A tyrosine on one of the target's helices lies amid the contacts made by the starting nanobody. The target is an AlpA family transcriptional regulator from Victivallis, possibly just one domain of it. Every structure and binding outcome here comes from computation, not measurement.

Target sequence: MIQPKTLDTLIQLATPLVACGALEQSELDELKVAVRQSKEDEGPKFPRLVRIQEAADYLGVSKKAIHDYIKDGKLKRIKFGHRSARITADSIAQFLQDSQK

Starting nanobody: QVQLVESGGGLVQAGGSLTLSCVASGRTDSIKVVGWFRQAPGKEREFVAAIDFFLRTTNYADSVKGRFTISRDDAKNTVYLQMNSLKPEETAVYYCAAARSPIPILRTYAYDYWGQGTQVTVSS

Predicted starting complex, target first:
Amino acid sequence: MIQPKTLDTLIQLATPLVACGALEQSELDELKVAVRQSKEDEGPKFPRLVRIQEAADYLGVSKKAIHDYIKDGKLKRIKFGHRSARITADSIAQFLQDSQK
Amino acid sequence: QVQLVESGGGLVQAGGSLTLSCVASGRTDSIKVVGWFRQAPGKEREFVAAIDFFLRTTNYADSVKGRFTISRDDAKNTVYLQMNSLKPEETAVYYCAAARSPIPILRTYAYDYWGQGTQVTVSS
């Protein structure tokens, strides 16, 4: 029933209460554990995918450049049917790390 | 065109916790990264943490890993820095910064917009 976003907000509101002594640190720790458990109960995570144009806009390059990066193995594409292709967000993150050396 | 306003600074005892907030307004649709930097007296601004809005990844300076957490509330255009187990050497003015480019996120020159800063003081 309680959304993880609500729990995150409650933790933020509770933090200054610990600083002023209105709340015990152990009570805040219990709340943080509950928030972590709520997020883990959301089930397994699937790879996050982005559209080709979104990847191009984010990296500041043309769609042709994105396709060239896929061809070179620098970005990973997942294709859905005839005209639907996506880039994994993890491959974009790795690409940026490799480019920044 | 983008305004950043920090809040949540103040005085805290060593070992204590504090949460900073950064509220963005204006033309925020081009912002890809928000970072936190800090500047102690007589020192240069140094990187603390950053969150990438597109990749949804976070990066932390080694000195704060495991103690600080950066997060975003998409609905409020707000980025938070939760600081736990604070040390006296972390006394500084903390700045929120926003970038339109993901590279390089660790350097001040990569950030296009800056807040005015909020003072954090950690007493012994």

Numbering runs sequentially along each chain, not by an antibody scheme. That tyrosine is the target's Tyr58, touched by all three binding loops: Lys32 in CDR1, Asp52, Phe54 and Leu55 in CDR2, and Pro102 in CDR3. Every swap is made in the binder, and each round is compared with the reference, the best design so far.

## Round 1

What happens when CDR2 receives p.Phe54Tyr and p.Leu55Gln?

The variant ranks far worse. Originally, Phe54 rests on target Val50, Glu54 and Tyr58, while Leu55 nestles among target Tyr58, Ala89, Ile92 and Ala93. Both swaps bring polar groups to a largely nonpolar surface, a plausible cost, but no reliable pose emerges to show it.

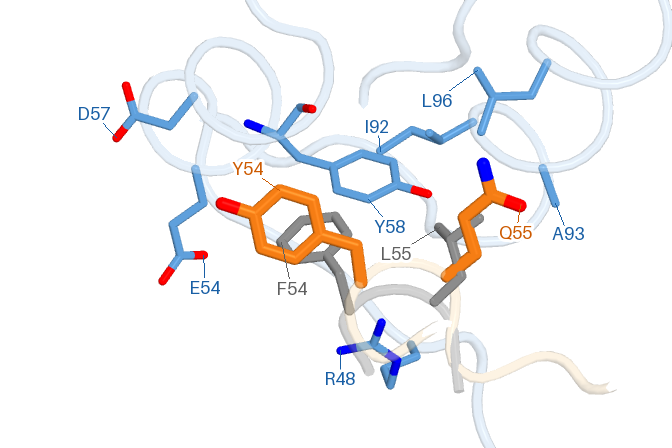
Swaps p.Phe54Tyr and p.Leu55Gln, laid onto the earlier pose near target Tyr58 and Ile92, with old side chains gray, new ones orange and target residues blue. Throughout, dashed lines are the polar contacts of just the one model drawn; a bond that most other predictions lack is treated as absent in the text.

## Round 2

How does p.Lys32Tyr in CDR1 fare alongside p.Phe54Arg?

Computed binding goes down sharply. Both original residues touch target Tyr58, and the new arrangement is uncertain. Arginine would put a positive charge near target Arg48, and tyrosine may crowd Tyr58, so either could be responsible.

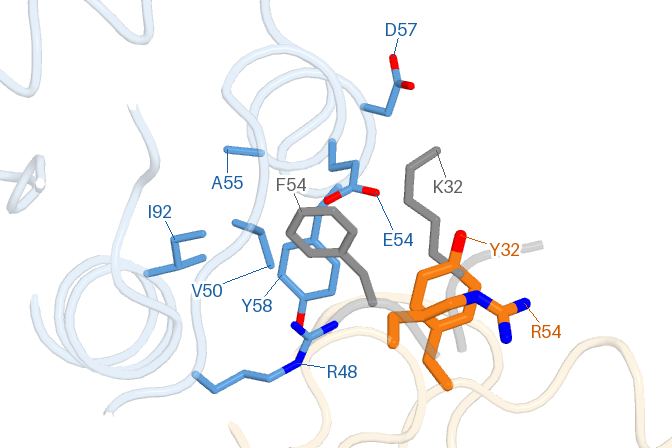
Swaps p.Lys32Tyr and p.Phe54Arg beside target Arg48, Val50 and Tyr58.

## Round 3

What follows from p.Arg56Glu in CDR2 and p.Ile103His in CDR3?

The pair is predicted to be harmless, with no gain, so the reference stays. Binder Arg56 lies against the like-charged target Arg48. Glutamate removes that repulsion but only grazes Arg48, forming no salt bridge. His103 keeps isoleucine's contacts with target Leu96 and Gln100.

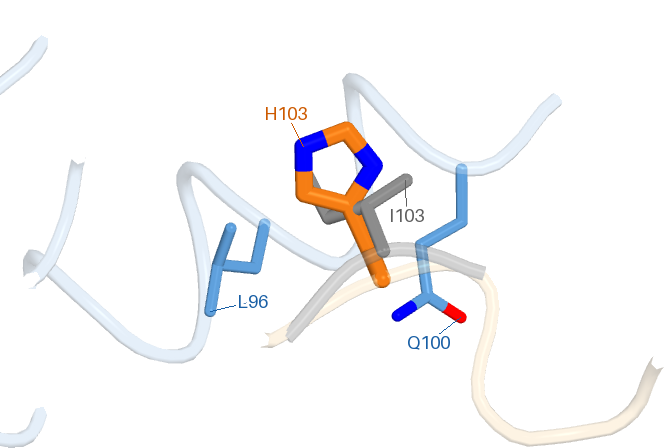
Swap p.Ile103His near target Leu96 and Gln100, with the old binder laid onto the new pose.

## Round 4

Where do p.Phe54Thr and the CDR3 swap p.Pro102Val leave the design?

It is expected to be a weaker binder, and its placement is doubtful. Threonine probably covers less of target Val50 and Tyr58 than phenylalanine does. Valine lacks the rigid ring that Pro102 sets against target Tyr58 and Leu96. The two effects cannot be separated.

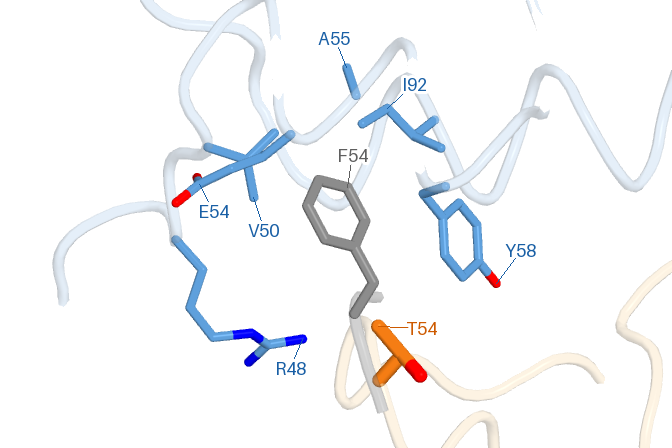
Swap p.Phe54Thr among target Val50, Glu54 and Tyr58.

## Round 5

What do p.Ser101Gly and p.Ile103Phe do in CDR3?

The ranking hardly moves, and neither swap is kept. Binder Ser101 has no stable contact, and glycine only brushes target Tyr58. In a shifted pose, Phe103 retains target Leu96 and trades Gln100 for Leu59 and Ser99, while binder Pro102 gains a backbone hydrogen bond to Gln100. These new contacts bring no net predicted benefit.

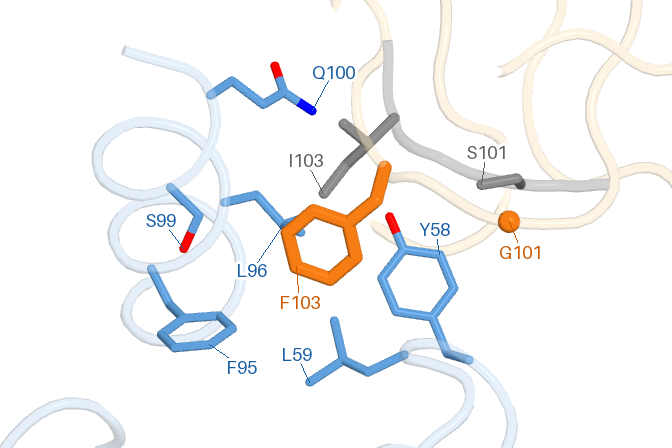
Swaps p.Ser101Gly and p.Ile103Phe near target Tyr58, Leu59 and Leu96.

## Round 6

How does the design respond to p.Leu55Met with p.Ile103Val?

Computed binding stays about level, leaving the reference unchanged. Although the pose moves, Met55 meets the same target residues as leucine: Tyr58, Ala89, Ile92 and Ala93. A flexible nonpolar chain can apparently adapt to this patch. The shorter Val103 only skims target Leu96 and Ser99.

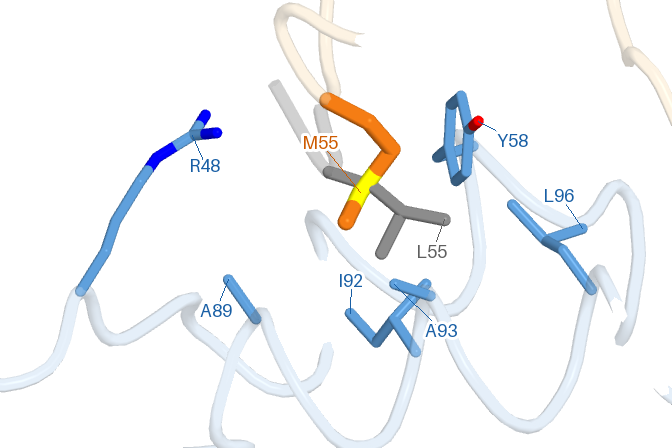
Swap p.Leu55Met among target Tyr58, Ala89, Ile92 and Ala93.

## Round 7

What comes of combining p.Ile103Phe with p.Leu106Tyr in CDR3?

This design is predicted to bind better and becomes the reference. Phe103 adds target Ser99 to isoleucine's partners, Leu96 and Gln100. Tyr106 lies against Gln100, whereas leucine had no lasting contact. Binder Ile105 also gains a backbone hydrogen bond to Gln100, while Arg56 stops leaning on target Arg48. The larger rings may cover the end of the target's last helix better, but neither earns the credit alone.

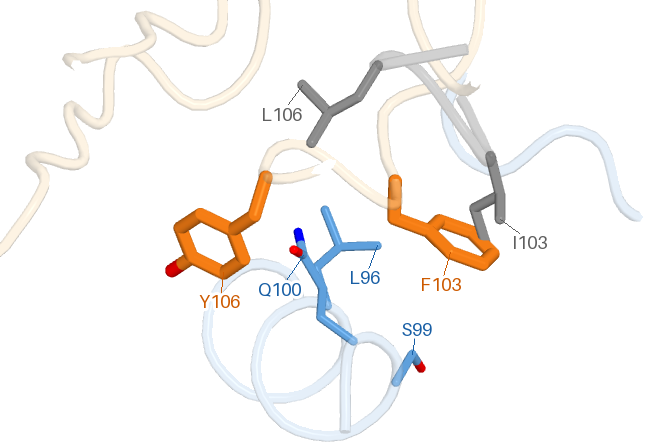
Swaps p.Ile103Phe and p.Leu106Tyr beside target Leu96, Ser99 and Gln100.

## Round 8

What is the effect of p.Pro104His, also in CDR3?

Computed binding goes up greatly, and the swap joins the reference. Proline scarcely reaches target Gln100, but His104 forms a backbone hydrogen bond with it. Binder Phe103 now also reaches the nonpolar target Leu59 and Phe95. Removing proline frees a backbone NH and loosens the loop's geometry, which may matter more than the histidine ring itself.

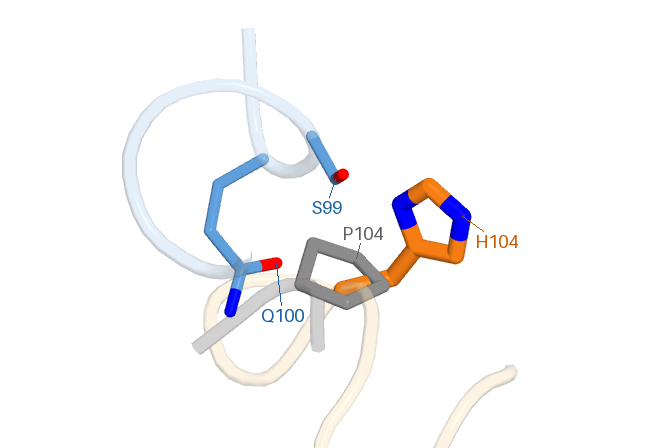
Swap p.Pro104His next to target Ser99 and Gln100.

## Round 9

How does p.Leu55Tyr fare by itself?

It is predicted to be very harmful, and no trustworthy pose remains. Leucine sits between target Tyr58, Ala89, Ile92 and Ala93. A rigid ring tipped with a hydroxyl is probably too large or too polar for that space.

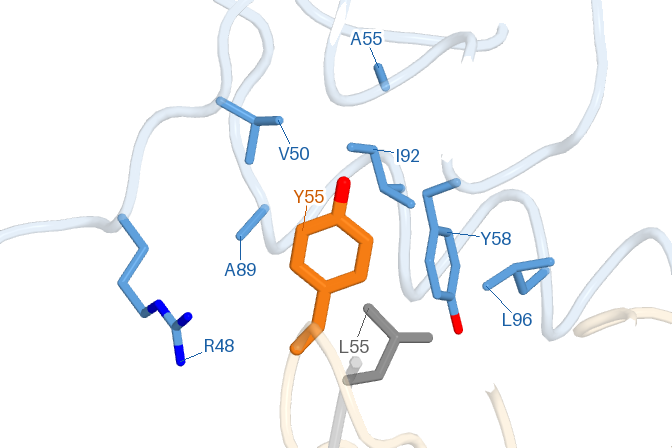
Swap p.Leu55Tyr near target Tyr58, Ala89 and Ile92.

## Round 10

What does p.Asp52Asn do in CDR2?

The variant is expected to be a much weaker binder. Asp52 both touches target Tyr58 and hydrogen-bonds to it. Asparagine is nearly the same size but loses the charge and replaces an accepting oxygen with a donating NH2. This suggests that the carboxylate matters, though the variant's pose is too uncertain to confirm why.

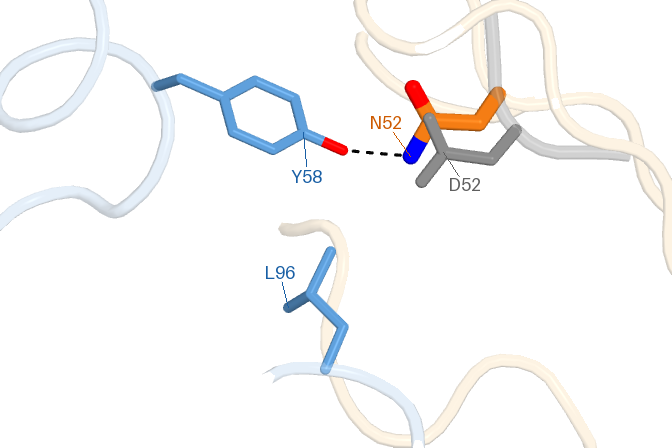
Swap p.Asp52Asn near target Tyr58 and Leu96.

## Round 11

What results from p.Leu55Ile together with p.Pro102Phe?

The design ranks far below the reference and has no dependable pose. Isoleucine branches closer to the backbone than leucine and may fit poorly against target Ala89 and Ile92. Phenylalanine could equally crowd proline's place by target Tyr58 and Leu96.

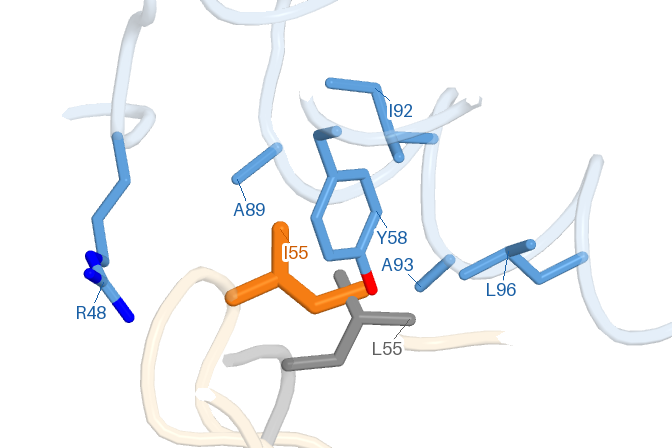
Swap p.Leu55Ile among target Tyr58, Ala89, Ile92 and Ala93.

## Round 12

How do the neighbouring swaps p.Leu55Phe and p.Arg56Asn turn out?

Predicted binding is much worse. Phe55 keeps target Tyr58, Ala89 and Ile92 but loses Ala93, and Asn56 finds no steady partner. As the pose shifts, binder Pro102 reaches target Leu59 and framework Tyr80 leaves target Asp29. Since Arg56 was replaced harmlessly in round 3, the bulky ring is the likelier cause.

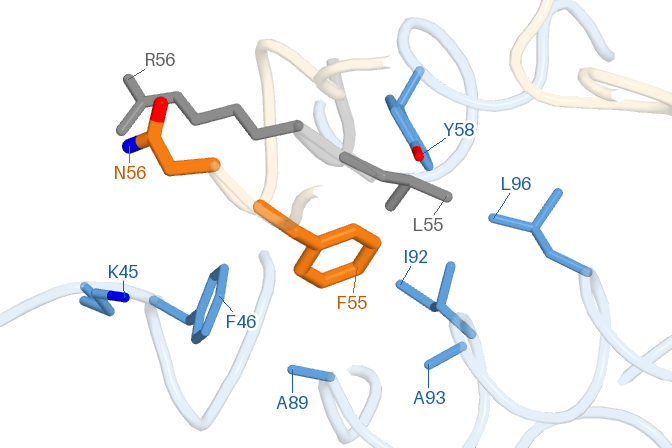
Swaps p.Leu55Phe and p.Arg56Asn, with target Tyr58, Ala89 and Ile92.

## Round 13

What happens with p.Asp52Trp and the CDR3 swap p.Ile105Val?

Computed binding falls steeply. Trp52 spreads over target Tyr58, Leu96 and Gln97 but loses aspartate's hydrogen bond to Tyr58. Val105 still touches target Gln100, yet the backbone hydrogen bonds to it from binder positions 104 and 105 disappear. Added contacts, including binder Thr57 on target Ala93, apparently cannot compensate.

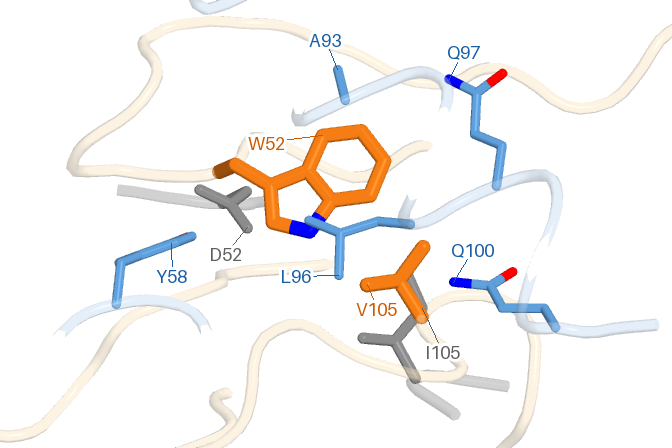
Swaps p.Asp52Trp and p.Ile105Val near target Tyr58, Leu96 and Gln100.

## Round 14

Where does p.Phe54Leu paired with p.Leu55Val land?

It ranks far worse. Leu54 preserves the backbone hydrogen bond to target Arg48 and the contacts with Val50 and Tyr58, and adds Glu54. The shorter Val55 no longer reaches Tyr58, and binder Phe103 loses target Phe95, although framework Asp73 gains target Arg36. Smaller side chains plausibly leave the nonpolar patch underfilled.

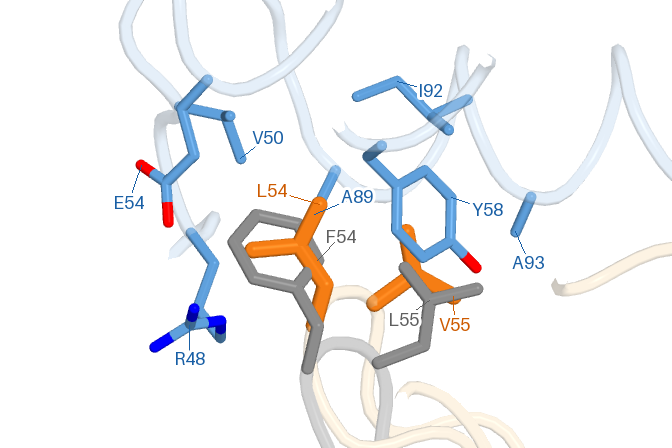
Swaps p.Phe54Leu and p.Leu55Val among target Val50, Tyr58 and Ile92.

## Round 15

What do p.Arg56Glu and the reversion p.Tyr106Leu bring?

Together they are predicted to be harmless, and the reference stands. Glu56 relieves the like-charge pairing with target Arg48 but makes no stable contact. Leu106 gives up target Gln100, and binder Tyr80 leaves target Asp29. Either Tyr106 contributes little here or the two swaps offset each other.

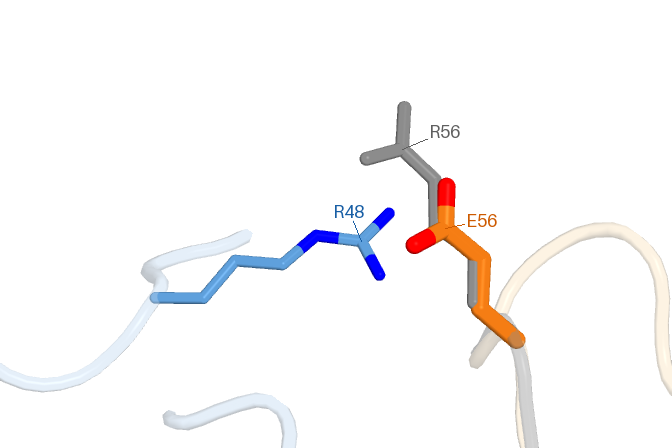
Swap p.Arg56Glu with target Arg48.

## Round 16

How does p.Lys32His combine with p.Asp52Val?

The pair is predicted to be severely harmful. In the reference, binder Lys32 hydrogen-bonds to the backbone of target Tyr58, and Asp52 also bonds to that residue. Histidine has less reach than lysine, and valine's side chain cannot hydrogen-bond. Both links may be lost, though the variant cannot be placed reliably.

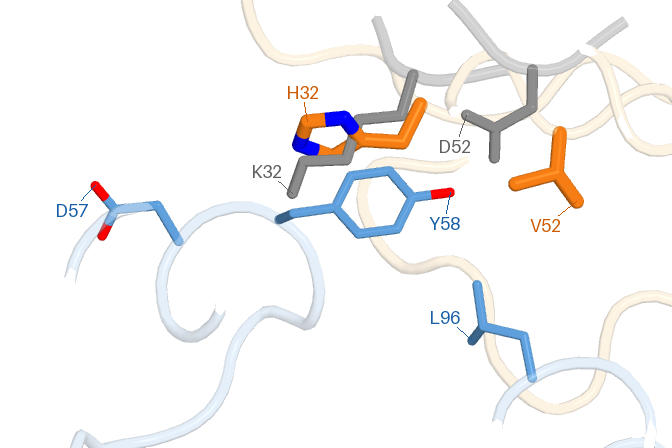
Swaps p.Lys32His and p.Asp52Val near target Asp57 and Tyr58.

## Round 17

What does p.Thr108Glu change in CDR3?

The design ranks about the same, and the swap is dropped. Neither threonine nor glutamate holds a contact with the target, so the added charge presumably has nothing to act on.

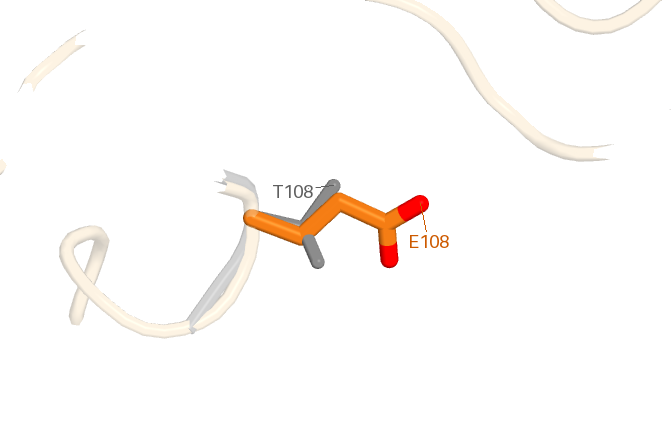
Swap p.Thr108Glu, with the old binder laid onto the new pose and no target residue close enough to draw.

## Round 18

What follows from p.Asp29Ser in CDR1 and p.His104Asn in CDR3?

The variant is expected to be a stronger binder and becomes the reference. Binder position 29 has no steady contact before or after. Asn104 exchanges histidine's backbone bond to target Gln100 for a hydrogen bond to the backbone of target Lys101, which binder Arg107 now bonds to as well. Binder Tyr106 gains a hydrogen bond to target Gln97, and Asp73 meets target Arg36. The compact amide may suit the target's tail, but a contribution from Ser29 cannot be excluded.

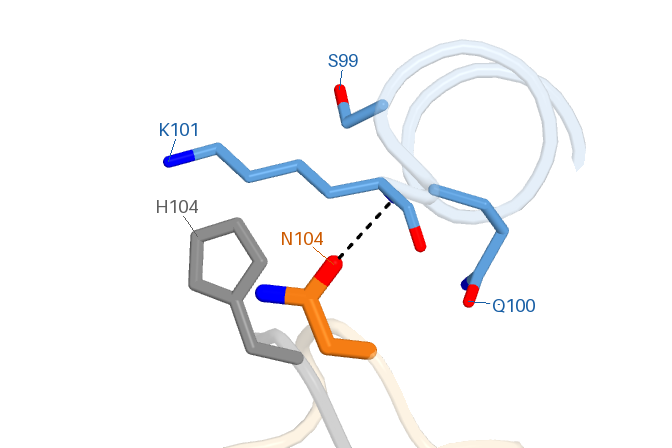
Swap p.His104Asn near target Ser99, Gln100 and Lys101.

## The best design and what the target wants

The round 18 design is the best overall. It ranks far better than the start and has a confidently predicted interface. Relative to the start, it carries p.Asp29Ser, p.Ile103Phe, p.Pro104Asn and p.Leu106Tyr.

Final sequence: QVQLVESGGGLVQAGGSLTLSCVASGRTSSIKVVGWFRQAPGKEREFVAAIDFFLRTTNYADSVKGRFTISRDDAKNTVYLQMNSLKPEETAVYYCAAARSPFNIYRTYAYDYWGQGTQVTVSS

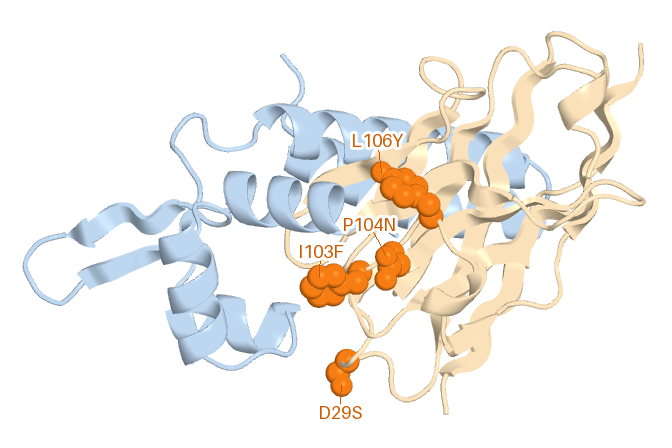
The whole final complex, with the target pale blue, the binder pale orange and side chains that differ from the start as orange spheres.

The predictions favor preserving the binder residues around target Tyr58. Position 52 wants aspartate, since even asparagine ranks far worse. Position 55 wants leucine, or perhaps methionine, against target Ala89, Ile92 and Ala93. Every variant with a ring, a polar group or early branching there ranks far worse, though only tyrosine is tested alone. Binder Lys32, Phe54 and Pro102 also look worth keeping, with the caveat that each is changed only in pairs.

The predicted gains center on CDR3, facing the target's last helix and tail. The favored combination has an aromatic ring at 103 against target Leu59, Phe95 and Leu96, a hydrogen-bonding residue instead of proline at 104, and, less certainly, tyrosine at 106. Framework contacts, including a salt bridge from binder Asp73 to target Arg36, appear in the final model but are never tested directly. Adding negative charge at binder position 56 or 108 shows no predicted benefit. Above all, the predictions argue against trading the fit and hydrogen bonds around target Tyr58 for extra bulk.